Target, an HPt domain-containing protein from Alphaproteobacteria: MIDWERVRELRGEIGADGFAEVVELFLDEVEAVVMTLGSRPARLEEDLHFLKGSAWNIGFRDFGGMCQQGERLAAAGDGGRVDVAAILDCYGESKAVFMGRLTEFTAAA

Starting design, a 71-residue minibinder: STPIAQVIRILKRLKAAKPGEKEAIKKELARVVRENFGPEAAAEVARMAKHVGEEFVVMRIFNYVLSVARQ

This is the structural model for those sequences.
Amino acid sequence: MIDWERVRELRGEIGADGFAEVVELFLDEVEAVVMTLGSRPARLEEDLHFLKGSAWNIGFRDFGGMCQQGERLAAAGDGGRVDVAAILDCYGESKAVFMGRLTEFTAAA
Amino acid sequence: STPIAQVIRILKRLKAAKPGEKEAIKKELARVVRENFGPEAAAEVARMAKHVGEEFVVMRIFNYVLSVARQ
Repeated sequence: MIDWERVRELRGEIGADGFAEVVELFLDEVEAVVMTLGSRPARLEEDLHFLKGSAWNIGFRDFGGMCQQGERLAAAGDGGRVDVAAILDCYGESKAVFMGRLTEFTAAA
Repeated sequence: STPIAQVIRILKRLKAAKPGEKEAIKKELARVVRENFGPEAAAEVARMAKHVGEEFVVMRIFNYVLSVARQ
């Protein structure tokens, strides 16, 4: 579900204090796209490409993989076969798992 | 705070800024990037910042700065 080695690597690149800020930015930007996924058929490939790169950058491994599969379908002209509901479900589960351990990676308040 | 953390905070302010506030924040972003990552990186970030408000631009700026920091 989550690539925790990638999460630790990203935290080390940014610093513990900045990591919380990256998580906020990522969630805000990604959820804006997720909430409209599939409603803009002409943008489906581009939206999935963005989600894929952002997901893998933060360690949402399985979500990124589903976005890659959807991107490949859209690029091949098969965007109608993209299972948007399954992608959204994977995002929600990935977010829940990630947030359940997030405090291990942020500065204590 | 780290230079990357500073950039992230500026990007979040820029995203939330009203039109009249954006130019000052863009100048601050370019200055911080120049000071920490050099003039070439600052020029590229300034170029991308002209498109803030369009989709993906804030995340593209962040990913670019992160890639420069890794070098």

The site was largely helical, combining the target's nonpolar Ile14, Val22, Leu25 and Phe50 with acidic residues including Asp17, Glu21, Glu24, Asp28 and Glu29. The binder faced it with helices 1 and 4 and nearby loops. All structures and binding effects described here were computed, and none was measured. Each mutant carried one swap and was compared with the template, the best design up to that point.

Swapping arginine 9 to lysine left predicted affinity about the same. From binder helix 1, arginine had formed salt bridges with target Asp17 and Glu21. Lysine kept only the Asp17 bridge, suggesting that the link to Glu21 was dispensable. The template retained arginine.

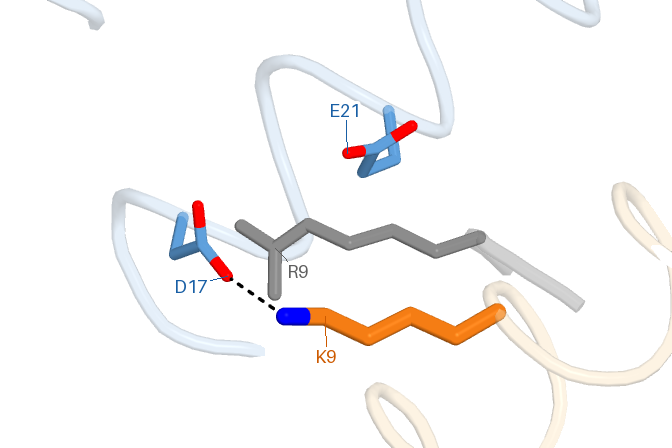
Arginine 9 to lysine beside target Asp17 and Glu21, with the old side chain gray, the new one orange and target residues blue. The close-ups each come from a single predicted structure, whose polar contacts are dashed; only those that persist from model to model count as bonds in the text.

Changing leucine 66 to glycine was predicted to impair binding. This helix 4 leucine had only grazed target Leu10, Glu13 and Asn57, and the mutant could not be placed reliably on the target. Glycine's flexibility may have destabilized the helix.

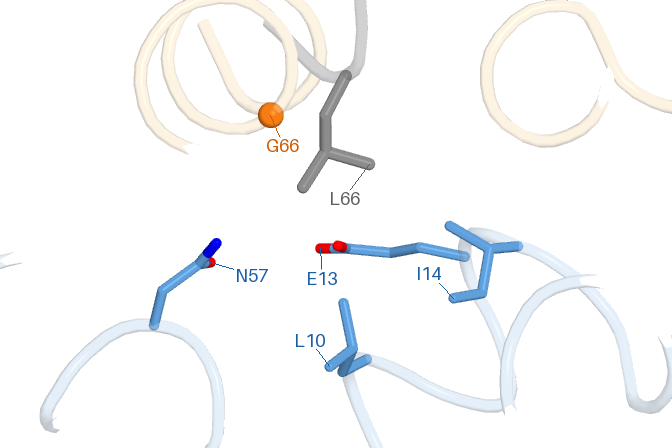
Leucine 66 to glycine, with target Leu10, Glu13, Ile14 and Asn57.

With phenylalanine 56 to tyrosine, the modelled interface improved. The ring, in a binder loop, still rested against target Glu46 and Phe50, and the residue gained hydrogen bonds to Arg43 and Asp47. The added hydroxyl probably suited the charged rim of this patch. The mutant became the template.

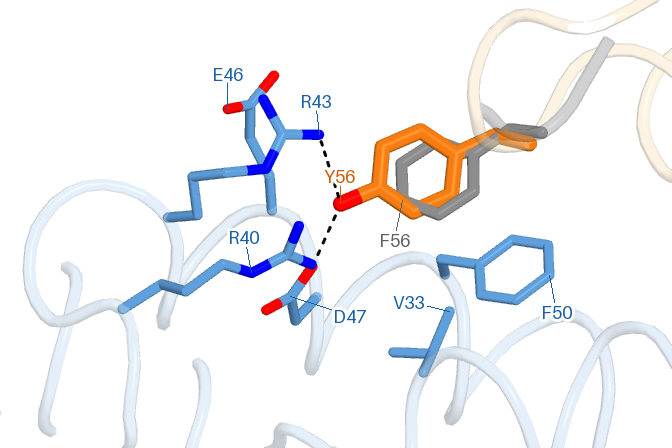
Phenylalanine 56 to tyrosine among target Arg43, Glu46, Asp47 and Phe50.

The swap of valine 58 to histidine was expected to enhance affinity. Histidine preserved this helix 4 position's packing against target Leu25 and Glu29 and added a hydrogen bond to Glu29, as did the backbone of binder Met59. Supplying the carboxylate with polar partners plausibly explained the gain, and the swap was kept.

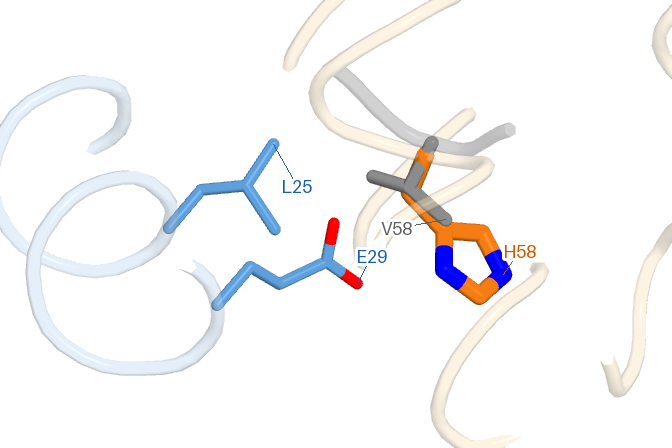
Valine 58 to histidine next to target Leu25 and Glu29.

Predicted binding was far weaker after changing isoleucine 8 to arginine. On helix 1, isoleucine had lain against target Glu21, Val22 and Leu25. Arginine bridged to Glu21 but lost Leu25, while binder Arg9 and Lys12 lost their bridges to target Asp17 and Glu24, respectively. The new charge pair apparently could not repay those losses.

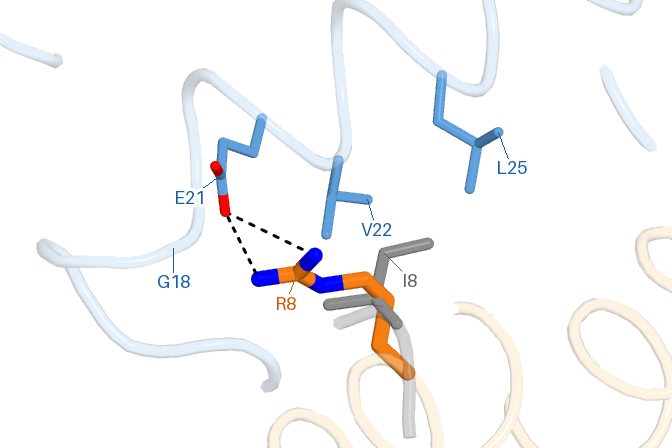
Isoleucine 8 to arginine, with target Gly18, Glu21, Val22 and Leu25.

For isoleucine 8 to leucine, predicted affinity was lower. Leucine reached the same target residues, but binder His58 no longer touched target Leu25, and the salt bridge to target Glu21 passed from Lys12 to Arg9. Side-chain shape therefore seemed to matter as well as nonpolar character, and isoleucine stayed.

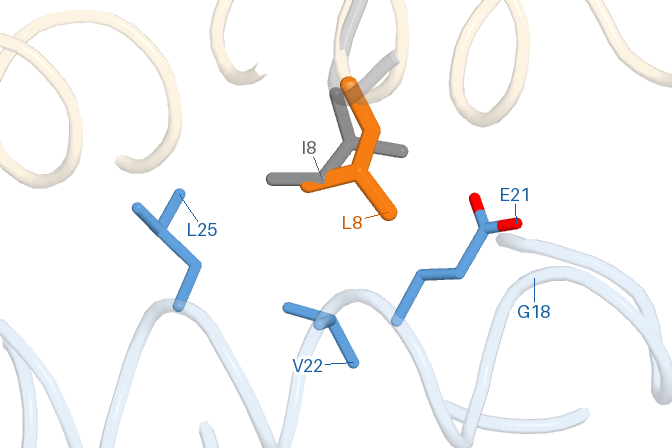
Isoleucine 8 to leucine opposite target Glu21, Val22 and Leu25.

When the swap was alanine 5 to tyrosine, the modelled interface deteriorated. The helix 1 alanine had made only glancing contact with target Ile14 and Gly18. Tyrosine lay against Asp17 and Gly18, and binder Arg9 lost its salt bridge to Asp17, perhaps because the bulky ring crowded it out.

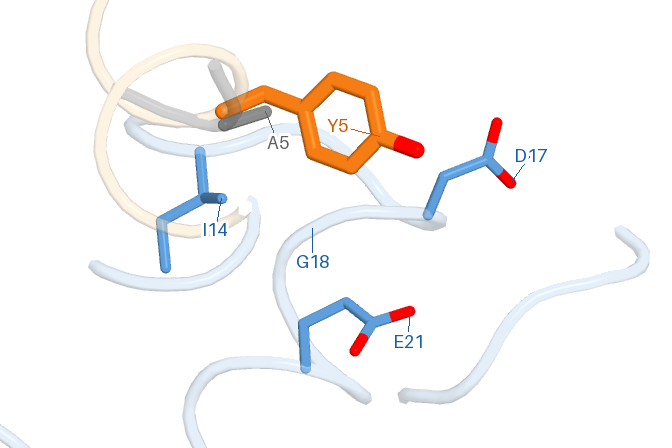
Alanine 5 to tyrosine near target Ile14, Asp17, Gly18 and Glu21.

Changing lysine 12 to histidine was predicted to improve binding. Lysine, on helix 1, had formed salt bridges with target Glu21 and Glu24. Histidine instead hydrogen-bonded to the Glu21 backbone and settled against Glu21, Glu24 and Leu25, while binder Arg9 regained its bridge to Glu21. A closely fitted ring may have been worth more than a flexible charge. His12 was carried forward.

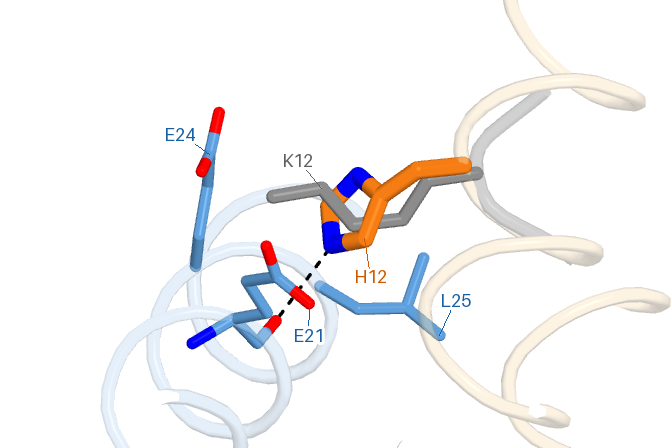
Lysine 12 to histidine, with target Glu21, Glu24 and Leu25.

The leucine 66 to lysine mutant had much lower predicted affinity. In this template, leucine packed against target Leu10 and Asn57; with lysine, no dependable bound arrangement emerged. No new contacts could thus explain the result, although both lysine and glycine were consistent with a need for nonpolar bulk here.

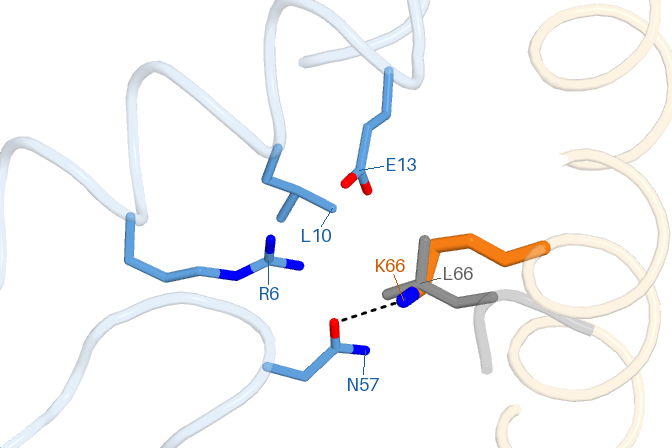
Leucine 66 to lysine near target Arg6, Leu10, Glu13 and Asn57.

Swapping lysine 15 to glycine was expected to reduce affinity sharply. The salt bridge from this helix 1 position to target Glu29 disappeared, and glycine made no lasting contact. The backbone hydrogen bonds from binder His58 and Met59 to Glu29 also went, as did the packing of binder Arg60 against target Phe50, suggesting that the disturbance spread to helix 4.

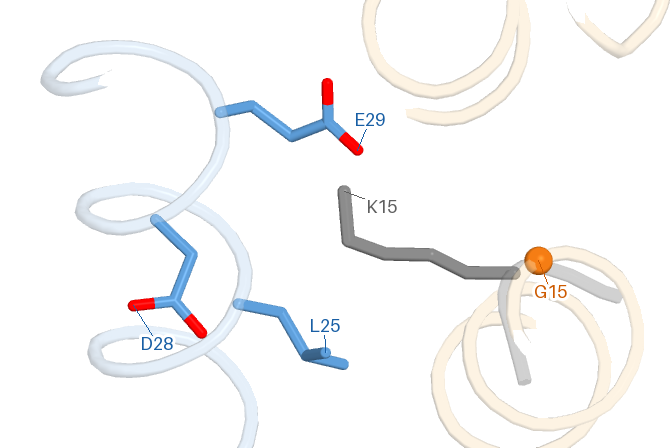
Lysine 15 to glycine, with target Leu25, Asp28 and Glu29.

Predicted binding was stronger with isoleucine 4 to leucine. Either side chain, early in helix 1, sat against target Glu13 and Ile14, but in the mutant binder Phe62 also reached Ile14. The altered branching may have let both helices close around that residue. Leu4 joined the template.

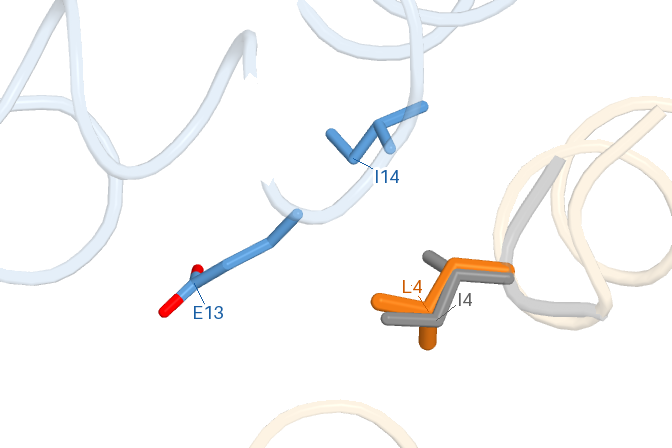
Isoleucine 4 to leucine beside target Glu13 and Ile14.

Changing threonine 2 to arginine made no appreciable difference to predicted binding. The loop threonine had touched target Ile14 and hydrogen-bonded to its backbone, whereas arginine merely brushed Ile14 and Gly15. The contacts did not explain why this was tolerated, and the template kept threonine.

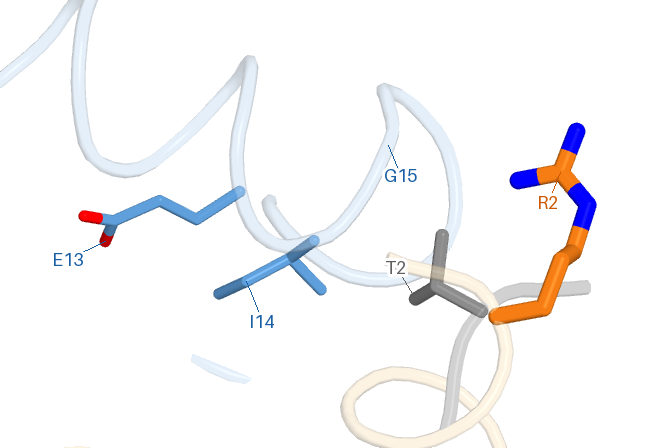
Threonine 2 to arginine, with target Glu13, Ile14 and Gly15.

The swap of lysine 15 to histidine was predicted to impair binding. In the current template, lysine bridged to both target Asp28 and Glu29, while histidine offered only a hydrogen bond to Asp28. A shorter, mostly neutral side chain was probably a poorer match for this acidic pair.

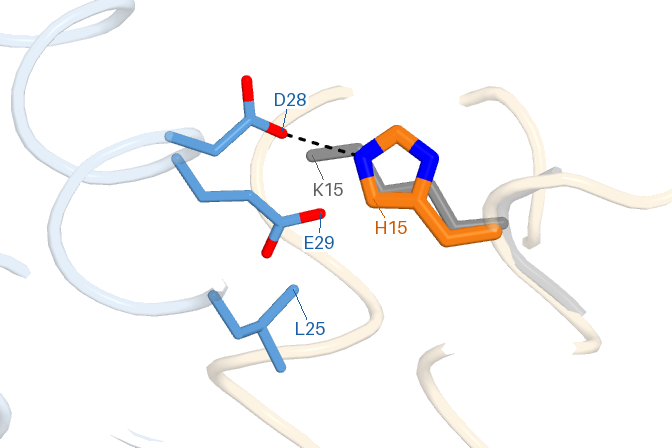
Lysine 15 to histidine near target Leu25, Asp28 and Glu29.

With leucine 4 to valine, predicted affinity was lower. Valine lost the packing against target Glu13 and scarcely reached Ile14, and binder Phe62 lost its own contact with Ile14. Valine appeared too short for a space that isoleucine and leucine could both span.

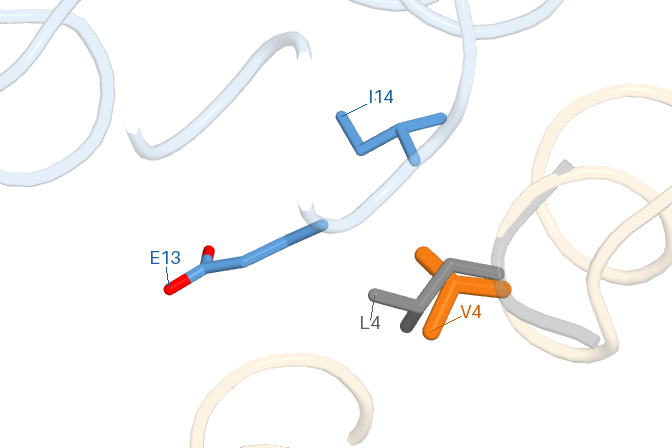
Leucine 4 to valine opposite target Glu13 and Ile14.

The lysine 15 to alanine mutant showed weaker predicted binding. The salt bridges to target Asp28 and Glu29 vanished with no persistent contact in their place, again pointing to the value of the charge. The penalty was milder than with glycine, possibly because alanine better supports a helix, though the templates differed.

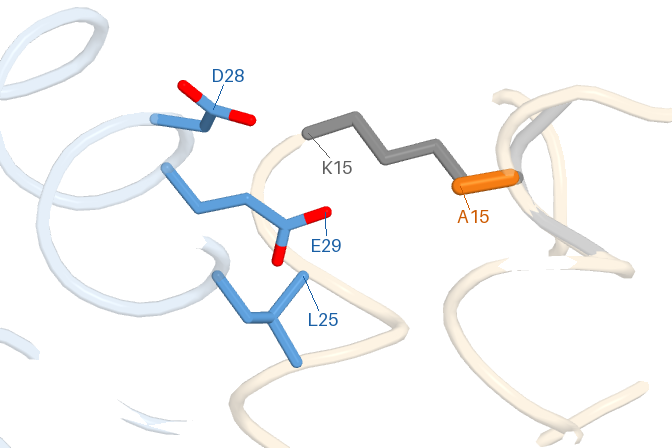
Lysine 15 to alanine, with target Leu25, Asp28 and Glu29.

On swapping asparagine 63 to tyrosine, the modelled interface deteriorated greatly. From helix 4, asparagine had hydrogen-bonded to target Ser54 and Asn57. Tyrosine pressed against both but bonded only to Ser54, and binder His58 lost its packing against target Leu25 and its hydrogen bonds to Glu29. The large ring may have levered the helix out of position.

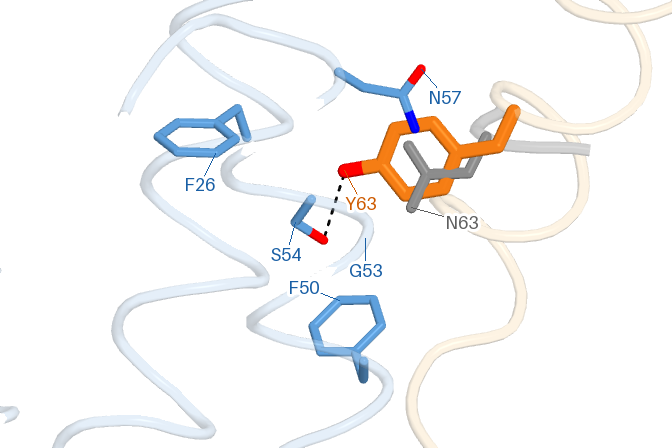
Asparagine 63 to tyrosine among target Phe26, Phe50, Ser54 and Asn57.

The best design overall combined isoleucine 4 to leucine, lysine 12 to histidine, phenylalanine 56 to tyrosine and valine 58 to histidine. Its interface was modelled with confidence, and its predicted binding was far stronger than that of the starting design.

Final sequence: STPLAQVIRILHRLKAAKPGEKEAIKKELARVVRENFGPEAAAEVARMAKHVGEEYVHMRIFNYVLSVARQ

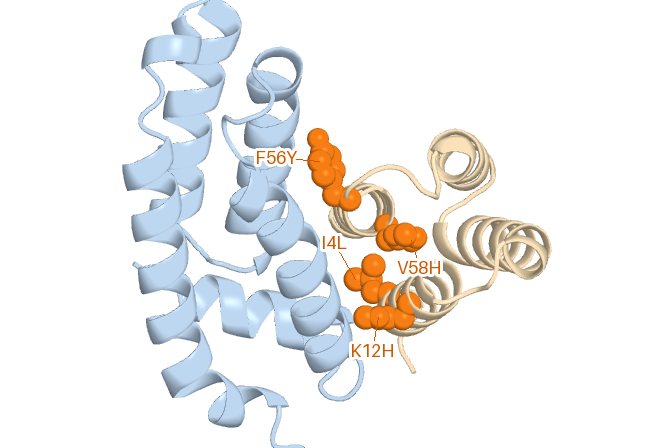
The whole final complex, with the target pale blue, the binder pale orange and side chains that differ from the start as orange spheres.

Taken together, the predictions favored a closely fitted nonpolar center, with binder Leu4 and Phe62 on target Ile14, binder Ile8 on target Val22 and Leu25, and binder Leu66 on target Leu10. Binder Met59 also covered target Leu25, Phe26 and Phe50, although neither it nor Phe62 was varied. Around this center, they favored rings that could both pack and hydrogen-bond: His12 at target Glu21, His58 at target Glu29, and Tyr56 lying on target Phe50 while bonding to Arg43 and Asp47. They also preferred a long, positive side chain at binder position 15, facing target Asp28 and Glu29, and a compact polar one at position 63, facing target Ser54 and Asn57.

The predictions disfavored positive charge at binder positions 8 and 66, bulky tyrosine at 5 and 63, altered branching at 8, a shorter side chain at 4, glycine at 15 or 66, and loss of the charge at 15. Acidic as the site was, modelled binding benefited from positive charge only in particular places, and elsewhere from side chains that matched the surface in shape and hydrogen bonding.